# Designing a minibinder against a MarR-type protein

The target is an HTH marR-type domain-containing protein from Bacillota.

Target sequence: MQQNISKCDLRVGLLNIAMLVKKYPHKNQKDLAKELRFTEGAMSHAVKRLIQENILEQIPLESDMRYNRLEVTEKGEKFIRDYESCIHKVFKQIFIGFKDDELKELHTYLKRINSNLEKMSSKEIENL

Starting binder: QSVIYNLRRAIAGLATLIYLKKKDEEEHGHGHEHERKKLKRRAFETLRTSLKMFQKSFDIFIN

This is the structural model for those sequences.
């Protein structure tokens, strides 16, 4: 059960990494890890998998990783498009009957819920 | 696929937290309190991470 959650998180994390590399081609891997709330180890592992699958390319600079750039390959572009298409299809089915303003409100409420969850301490969680 | 998976995982985590709260109320101060706190932390982590991933998918849908 816990391993299945980790696999699901990694697949979404892989998509998010590829999308951020495309959006911010000049950000280093450390900054991308912070934005995605990955540890540096988890980010390094995920990047290795993306390079191994030819979704990303690493362009080495001189002597350290802070100057290395990640670029999205042609296969990576297709990976992003296919996943975005899949997400749109699923959400269209889930939200049949919702108006656009209702979707925006629901999205706002979801972000508020997640913000509240992120703020809870271990002590608060134990007292639930 | 992964959207639905994350939503189901979030629901399962929440259901587990509700179950554990009911057990706390029934057992009031019983020696199994430490184990229930451990399970609460695991269920909460499941809820938090899966619901966050669901939100990220929603971000993509909304643009």
């Amino acid at each position: 059960m816990q391993q299945n959650i980790s696999k699901c998180d990694l697949r979404v994390g892989l998509l998010n990494i590829a999308m951020l590399v495309k959006k911010y081609p000049h950000k280093n891997q450390k900054d991308l890890a912070k934005e995605l709330r990955f540890t540096e180890g988890a980010m390094s592992h995920a990047v290795k998998r993306l390079i191994q699958e030819n979704i990303l390319e690493q362009i080495p600079l001189e002597s350290d990783m802070r100057y290395n750039r990640l670029e999205v390959t042609e296969k990576g572009e297709k990976f992003i498009r296919d996943y975005e298409s899949c997400i749109h299809k699923v959400f269209k089915q889930i939200f049949i009957g919702f108006k656009d303003d209702e979707l925006k409100e629901l999205h706002t409420y979801l972000k508020r819920i997640n913000s509240n969850l992120e703020k809870m301490s271990s002590k608060e969680i134990e007292n639930l | 696929q992964s959207v639905i998976y994350n939503l189901r995982r979030a629901i399962a985590g929440l259901a587990t937290l509700i179950y554990l709260k009911k057990k706390d109320e029934e057992e009031h101060g019983h020696g199994h309190e430490h184990e229930r706190k451990k399970l609460k932390r695991r269920a909460f982590e499941t809820l938090r991470t899966s619901l966050k991933m669901f939100q990220k998918s929603f971000d993509i849908f909304i643009n």

All structures and binding outcomes described here are computed predictions, not experimental measurements.

## Variant 1

Changing the binder's Arg48 to Lys, Lys56 to Phe and Ser57 to Gln raises predicted affinity. All sit in its second helix. Gln57 keeps serine's contact with target Phe91, reaches Ile87 and hydrogen-bonds to Tyr83. Phe56 rests against target Asn16, which lysine only grazed, while Lys48 gives up a salt bridge to target Glu118. The new contacts plausibly outweigh that loss, and this variant becomes the parent.

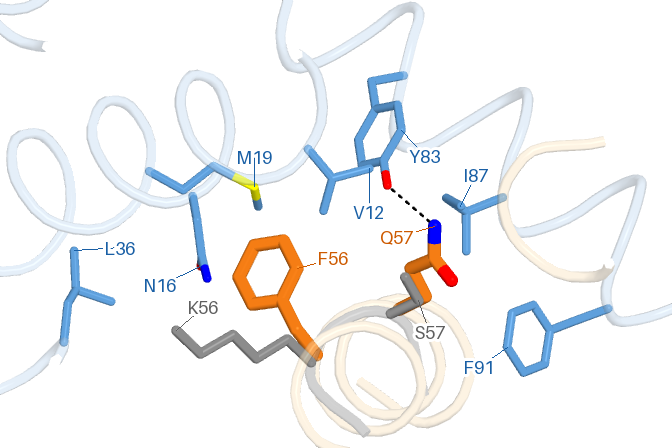
Ser57 to Gln and Lys56 to Phe near target Asn16, Tyr83, Ile87 and Phe91, with old side chains gray, new ones orange and target residues blue. Each close-up shows one of several predicted models, with close polar atoms joined by dashes; a bond that most other predictions lack is treated as absent in the text.

## Variant 2

With Leu51 to Phe, Phe54 to Ile and Phe61 to Leu, the binder comes out far behind in the prediction. In the parent, Phe54 and Phe61 both lean on target Phe91. Removing both rings may undermine that hydrophobic packing, but the variant cannot be placed reliably enough to read its contacts.

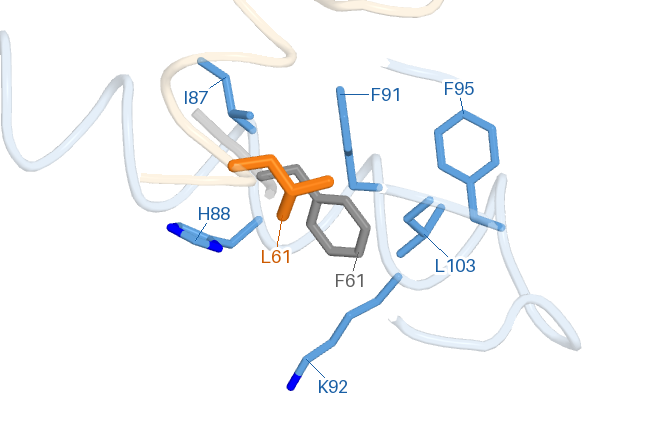
Phe61 to Leu, with target His88, Phe91, Lys92 and Phe95.

## Variant 3

Arg9 to Lys, Arg41 to Tyr and Met53 to Phe leave predicted affinity about level. The arginines' salt bridges to target Asp9 and Glu126 disappear. In exchange, Tyr41 hydrogen-bonds to target Glu126 and the Ser122 backbone, and Phe53 meets target Val12, Asn16 and Phe38. Gains and losses may cancel, and the parent stays.

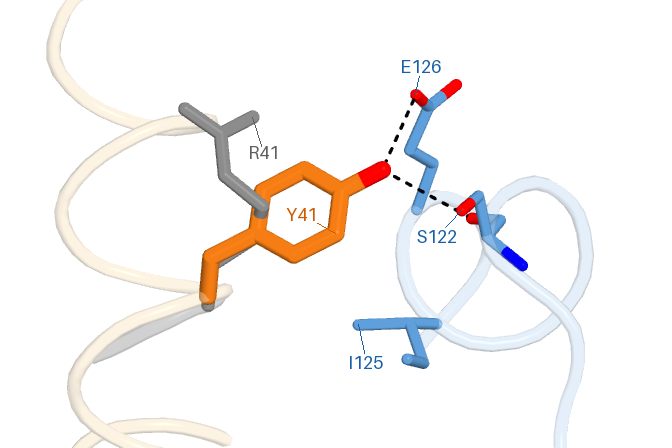
Arg41 to Tyr, with target Ser122, Ile125 and Glu126.

## Variant 4

Asp59 to Glu, near the end of the second helix, is predicted to bind more tightly. Glutamate keeps the hydrogen bond to target His107, lies against that residue and forms a salt bridge with target Lys23. The same charge on a longer side chain seems to fit better, and Glu59 is carried forward.

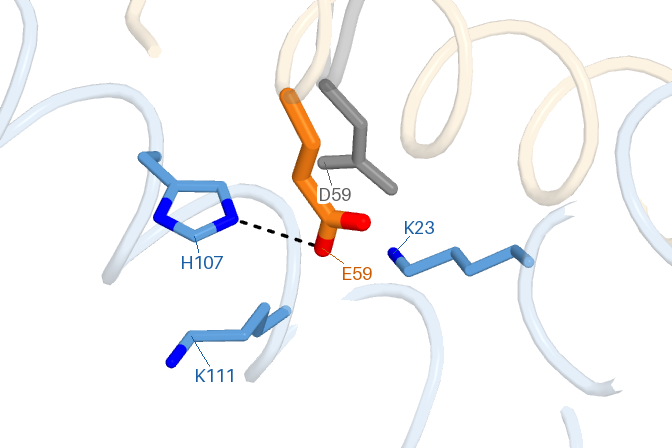
Asp59 to Glu, with target Lys23, His107 and Lys111.

## Variant 5

Phe61 to Tyr lowers predicted affinity. The ring keeps its target neighbours, His88, Phe91, Lys92, Phe95 and Leu103, and the hydroxyl finds no hydrogen-bond partner there. Binder Glu59 loses its salt bridge to target Lys23, which may contribute, but the local contacts do not explain the drop.

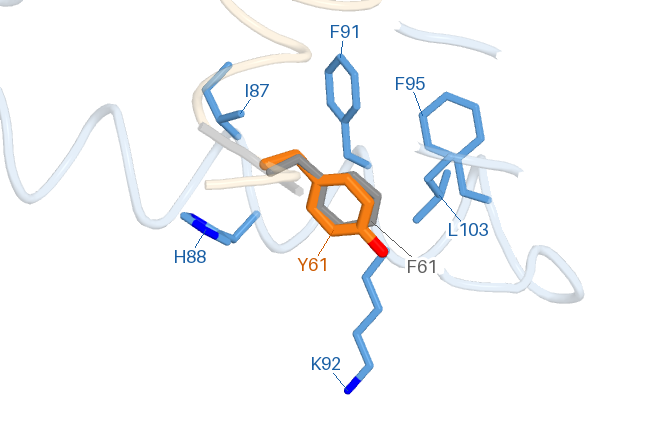
Phe61 to Tyr, with target His88, Phe91, Lys92, Phe95 and Leu103.

## Variant 6

Combining Phe44 to Leu, Glu59 to Asp and Phe61 to Tyr puts the design far behind in the prediction. Leu44 retains target Ile125 but not Leu117 or Met120, Asp59 no longer reaches target Lys23, and Tyr61 loses target Leu103. The reversal at 59 probably contributes, since it undoes an isolated gain.

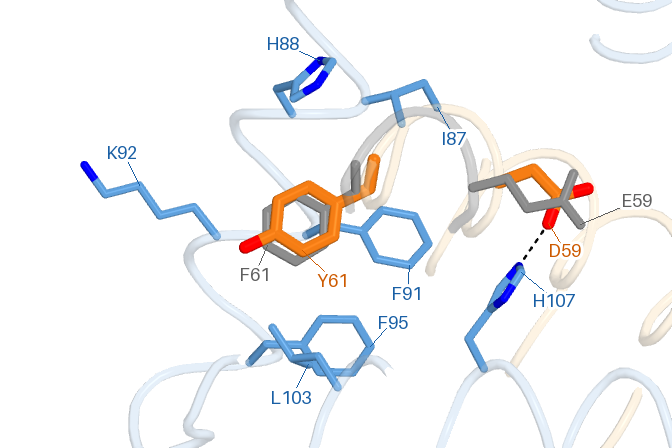
Phe61 to Tyr and Glu59 to Asp, with target Phe91, Phe95, Leu103 and His107.

## Variant 7

Ile4 to Thr, Phe44 to Leu, Met53 to Gln and Phe61 to Tyr together come out ahead in the prediction. Gln53 keeps methionine's contacts with target Leu36 and Phe38 and adds a hydrogen bond to the Leu36 backbone. Leu44 loses target Leu117, but binder Lys48 gains a hydrogen bond to the target's Met120 backbone. Thr4 remains peripheral and Tyr61 keeps its neighbours, although the bridge from binder Glu59 to target Lys23 goes.

The new hydrogen bonds are plausible contributors, but no substitution can be credited individually. All four enter the parent.

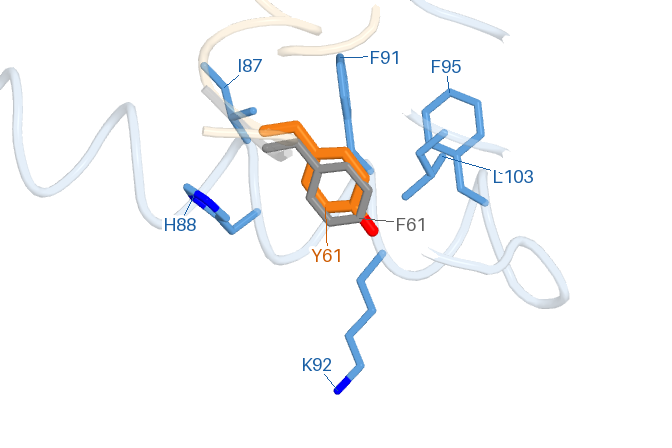
Phe61 to Tyr, with target Ile87, His88, Phe91, Phe95 and Leu103.

## Variant 8

Predicted affinity is lower with Lys48 to Arg, Gln53 to Met, Phe58 to Leu and Tyr61 to Phe. Leu58 loses target Phe91, Leu103 and Leu110, suggesting it underfills this hydrophobic site, and Met53 cannot make glutamine's hydrogen bond. Arg48 adds a bond to the target's Leu117 backbone and Phe61 keeps the same neighbours, apparently without compensating.

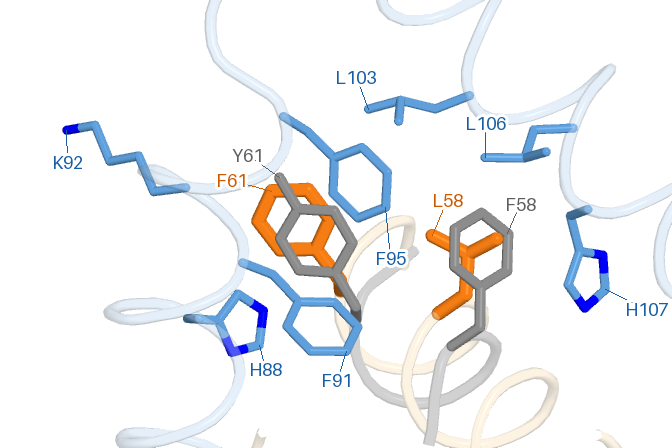
Tyr61 to Phe and Phe58 to Leu, with target Phe91, Phe95, Leu103, Leu106 and His107.

## Variant 9

The variant carrying Val3 to Arg, Lys21 to Leu, Lys40 to Ile and Tyr61 to Ser is predicted to bind far more weakly. Arg3, in the N-terminal loop, brings charge to a largely nonpolar patch and loses target Tyr83 and Phe91. Ser61 retains only target Phe91. Ile40 loses target Glu126, and Leu21 swaps target Leu128 for Ile125. The damage is probably shared.

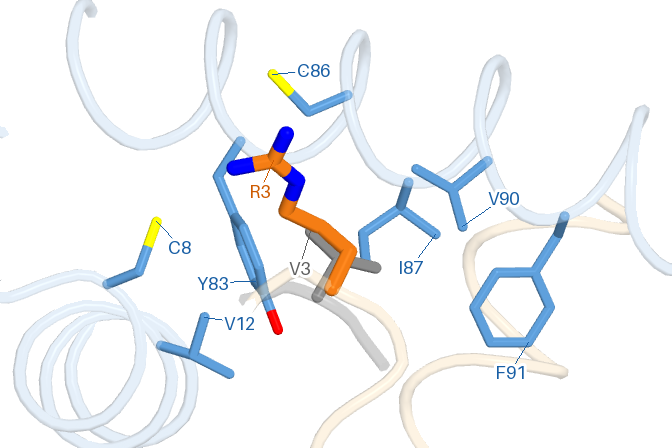
Val3 to Arg, with target Tyr83, Cys86, Ile87, Val90 and Phe91.

## Variant 10

Leu17 to Ile, in the first helix, makes no appreciable difference to predicted affinity. Both side chains touch target Ile125, consistent with their matching size and hydrophobicity. The parent keeps leucine.

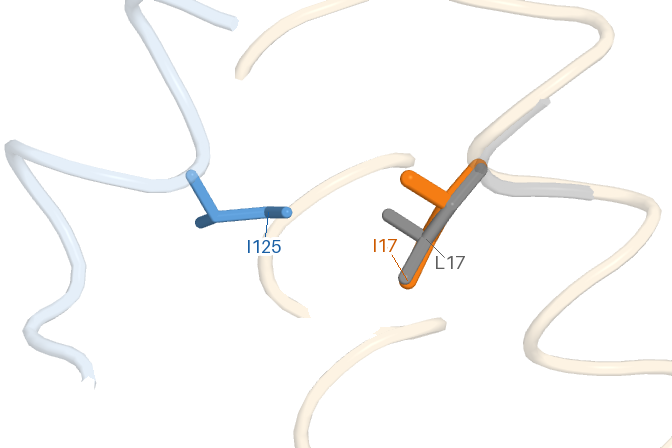
Leu17 to Ile, beside target Ile125.

## Variant 11

Thr4 to Ile, Gln55 to Lys and Tyr61 to Phe come out behind in the prediction. Contacts at 4 and 61 are unchanged. Lys55 still lies along target Leu110 and Lys111 but loses glutamine's hydrogen bond to Asn114, and placing it beside another lysine may add repulsion. That makes it the likeliest cause, though it is not isolated.

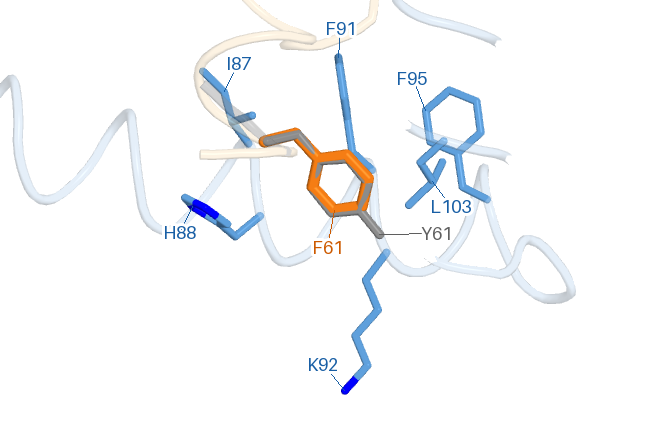
Tyr61 to Phe, with target His88, Phe91, Lys92 and Phe95.

## Variant 12

Predicted binding weakens with Asp24 to Phe, Leu51 to Phe, Gln53 to Arg and Phe56 to Tyr. Phe24 finds no stable partner, Phe51 reaches target Ile113 and Leu117, and Arg53 bonds to the target's backbone at Leu36 and Arg37. Tyr56 hydrogen-bonds to target Glu35 but leaves Asn16 and Met19. Binder Lys21, Lys40 and Thr49 also lose interactions, so the bulkier residues may shift the fit.

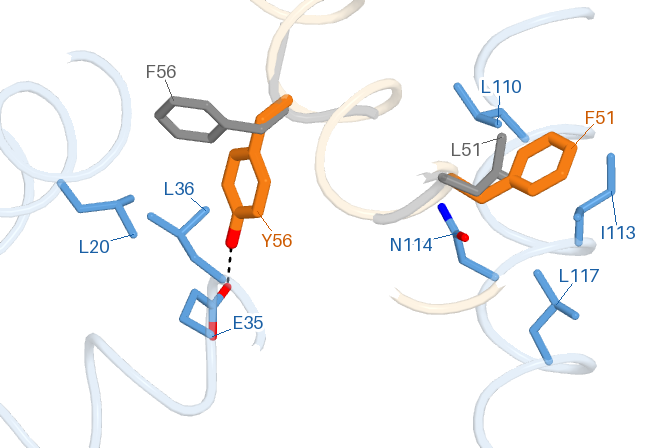
Phe56 to Tyr and Leu51 to Phe, with target Leu20, Glu35, Leu36, Leu110, Ile113 and Leu117.

## Variant 13

Tyr61 to Phe alone is essentially neutral in the prediction, and the parent is retained. The rings share the same target neighbours. Tyrosine's penalty in variant 5 therefore appears to depend on context, and the setbacks in variants 8 and 11 probably arise from their other substitutions.

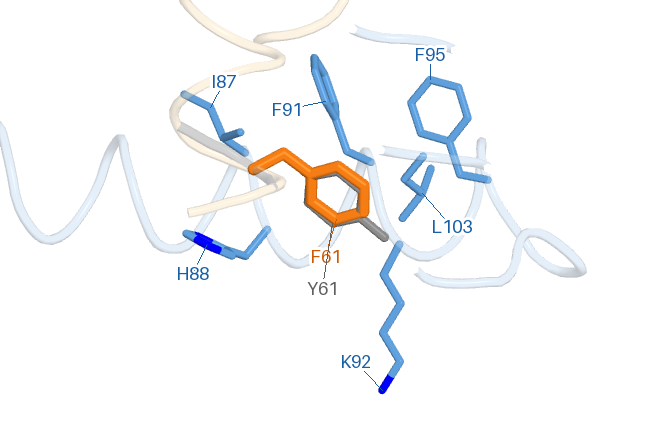
Tyr61 to Phe, with target His88, Phe91, Phe95 and Leu103.

## Variant 14

With Gln57 to Met, predicted affinity is much lower. Methionine keeps target Phe91 and picks up Val12, but loses Ile87 and the hydrogen bond to Tyr83. Since the side chains are similar in length, the amide seems important despite its largely hydrophobic surroundings.

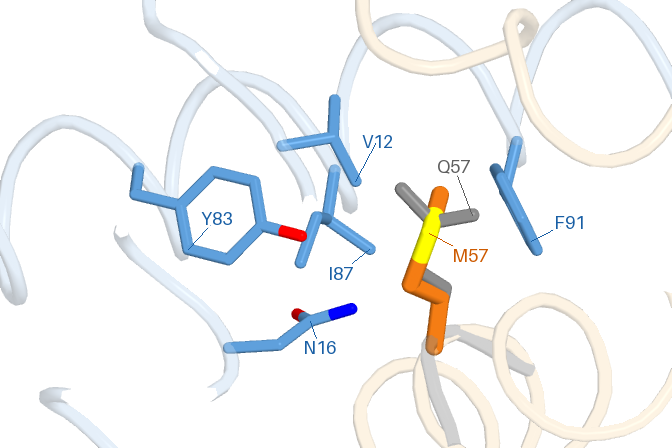
Gln57 to Met, with target Val12, Tyr83, Ile87 and Phe91.

## Variant 15

Lys48 to Asn is predicted to bind more weakly, even though it replaces a like-charge approach to target Arg37 with a hydrogen bond. The shorter residue bonds to the target's backbone at Leu117 instead of Met120 and no longer nestles against Leu117. Binder Leu17 and Lys40 also lose target Ile125. Reach may matter more here than relieving repulsion.

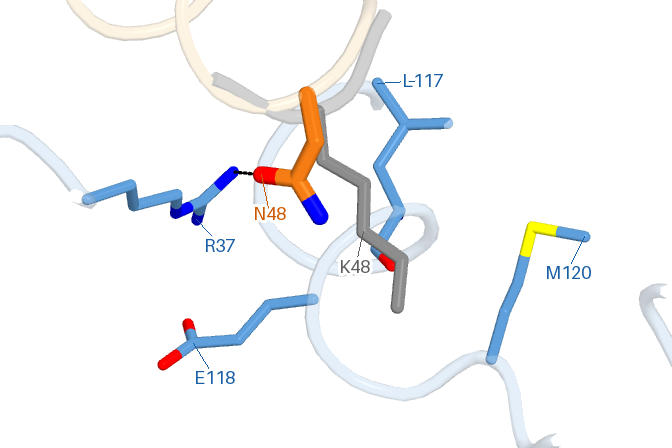
Lys48 to Asn, with target Arg37, Leu117 and Met120.

## Variant 16

Ser2 to Asp, Lys40 to Asn and Gln53 to Ile leave the binder far behind in the prediction. Position 2 stays marginal. Asn40 trades target Ile125 and Glu126 for a bond to the Leu128 backbone, while Ile53 loses target Phe38 and the hydrogen bond to Leu36. Either change, or both, could be responsible.

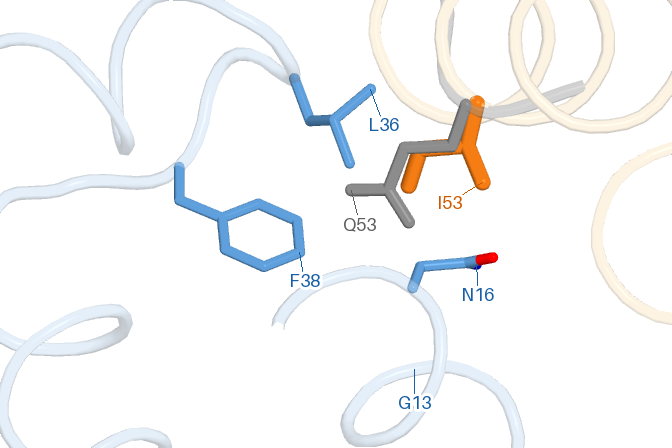
Gln53 to Ile, with target Asn16, Leu36 and Phe38.

## Variant 17

Leu17 to Phe gives lower predicted affinity. The ring meets target Leu128 instead of Ile125, and binder Lys40 loses its hold on target Ile125 and Glu126. Given that isoleucine is tolerated, the extra bulk probably disturbs the fit against the target's C-terminus.

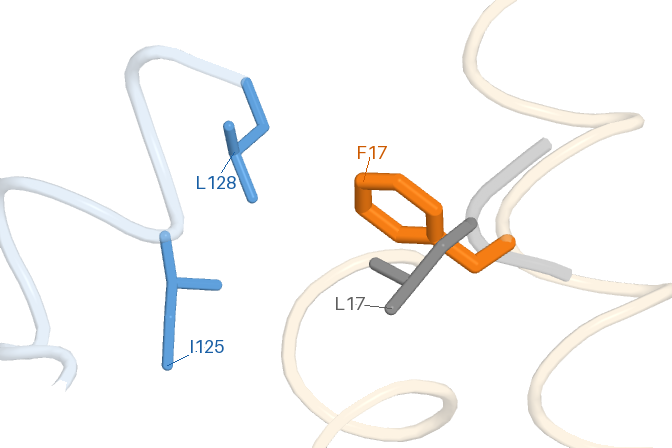
Leu17 to Phe, with target Ile125 and Leu128.

## Variant 18

Phe54 to Met comes out behind in the prediction. Phenylalanine spans target Phe91 and Leu110, whereas methionine makes no persistent contact, and binder Leu51 loses target Leu110 as well. A flexible hydrophobic chain seems a poor replacement for the flat ring.

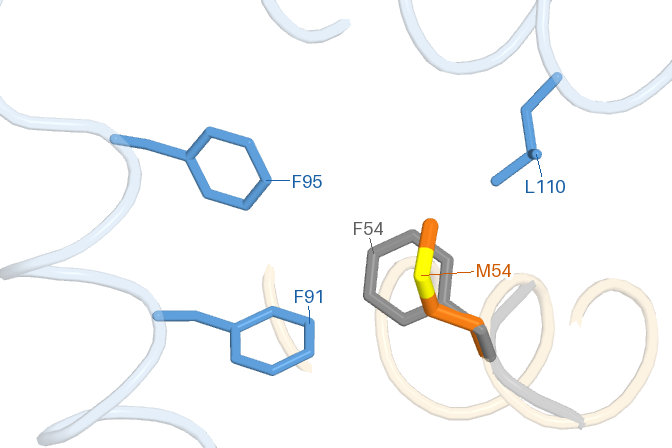
Phe54 to Met, with target Phe91, Phe95 and Leu110.

## What this target wants from a binder

The best design is variant 7, which also carries the substitutions from variants 1 and 4. It is predicted to bind far more tightly than the starting binder, with a confidently modelled interface.

Final binder: QSVTYNLRRAIAGLATLIYLKKKDEEEHGHGHEHERKKLKRRALETLKTSLKQFQFQFEIYIN

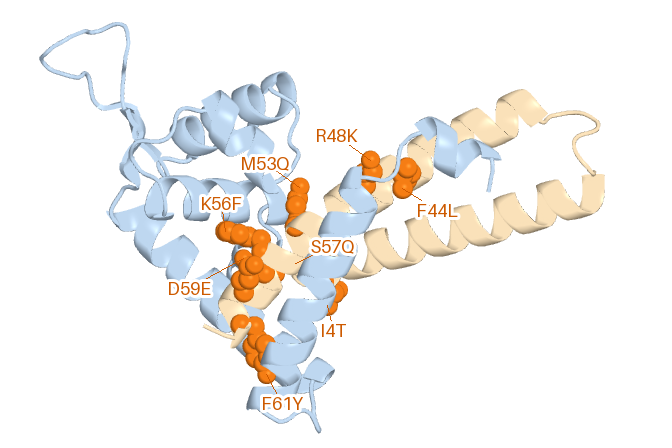
The final complex, with the target pale blue, the binder pale orange and side chains that differ from the start as orange spheres.

The predictions favor a second helix that presents aromatic rings to the target's hydrophobic surface around Phe91, Phe95 and Leu110: Phe at binder positions 54 and 58, and Phe or Tyr at 61. Binder Val3 covers the adjoining nonpolar patch, and Phe56 faces target Met19 and Leu20.

Among these they favor polar side chains with enough reach: binder Gln57 for target Tyr83, Glu59 for His107 and Lys48 for the Met120 backbone. Binder Gln53, bonding to target Leu36, and Gln55, bonding to Asn114, fit the same pattern. Near the target's C-terminus, the modelled preference is for Leu or Ile at binder position 17 and Lys at 40.

The predictions argue against methionine at 54 or 57, shorter side chains at 48 or 59, and a bulky ring at 17. Shrinking 58 or 61 and charging position 3 also look unfavorable, although that evidence, like the evidence for 3, 40, 53, 55 and 56 generally, comes only from combined substitutions.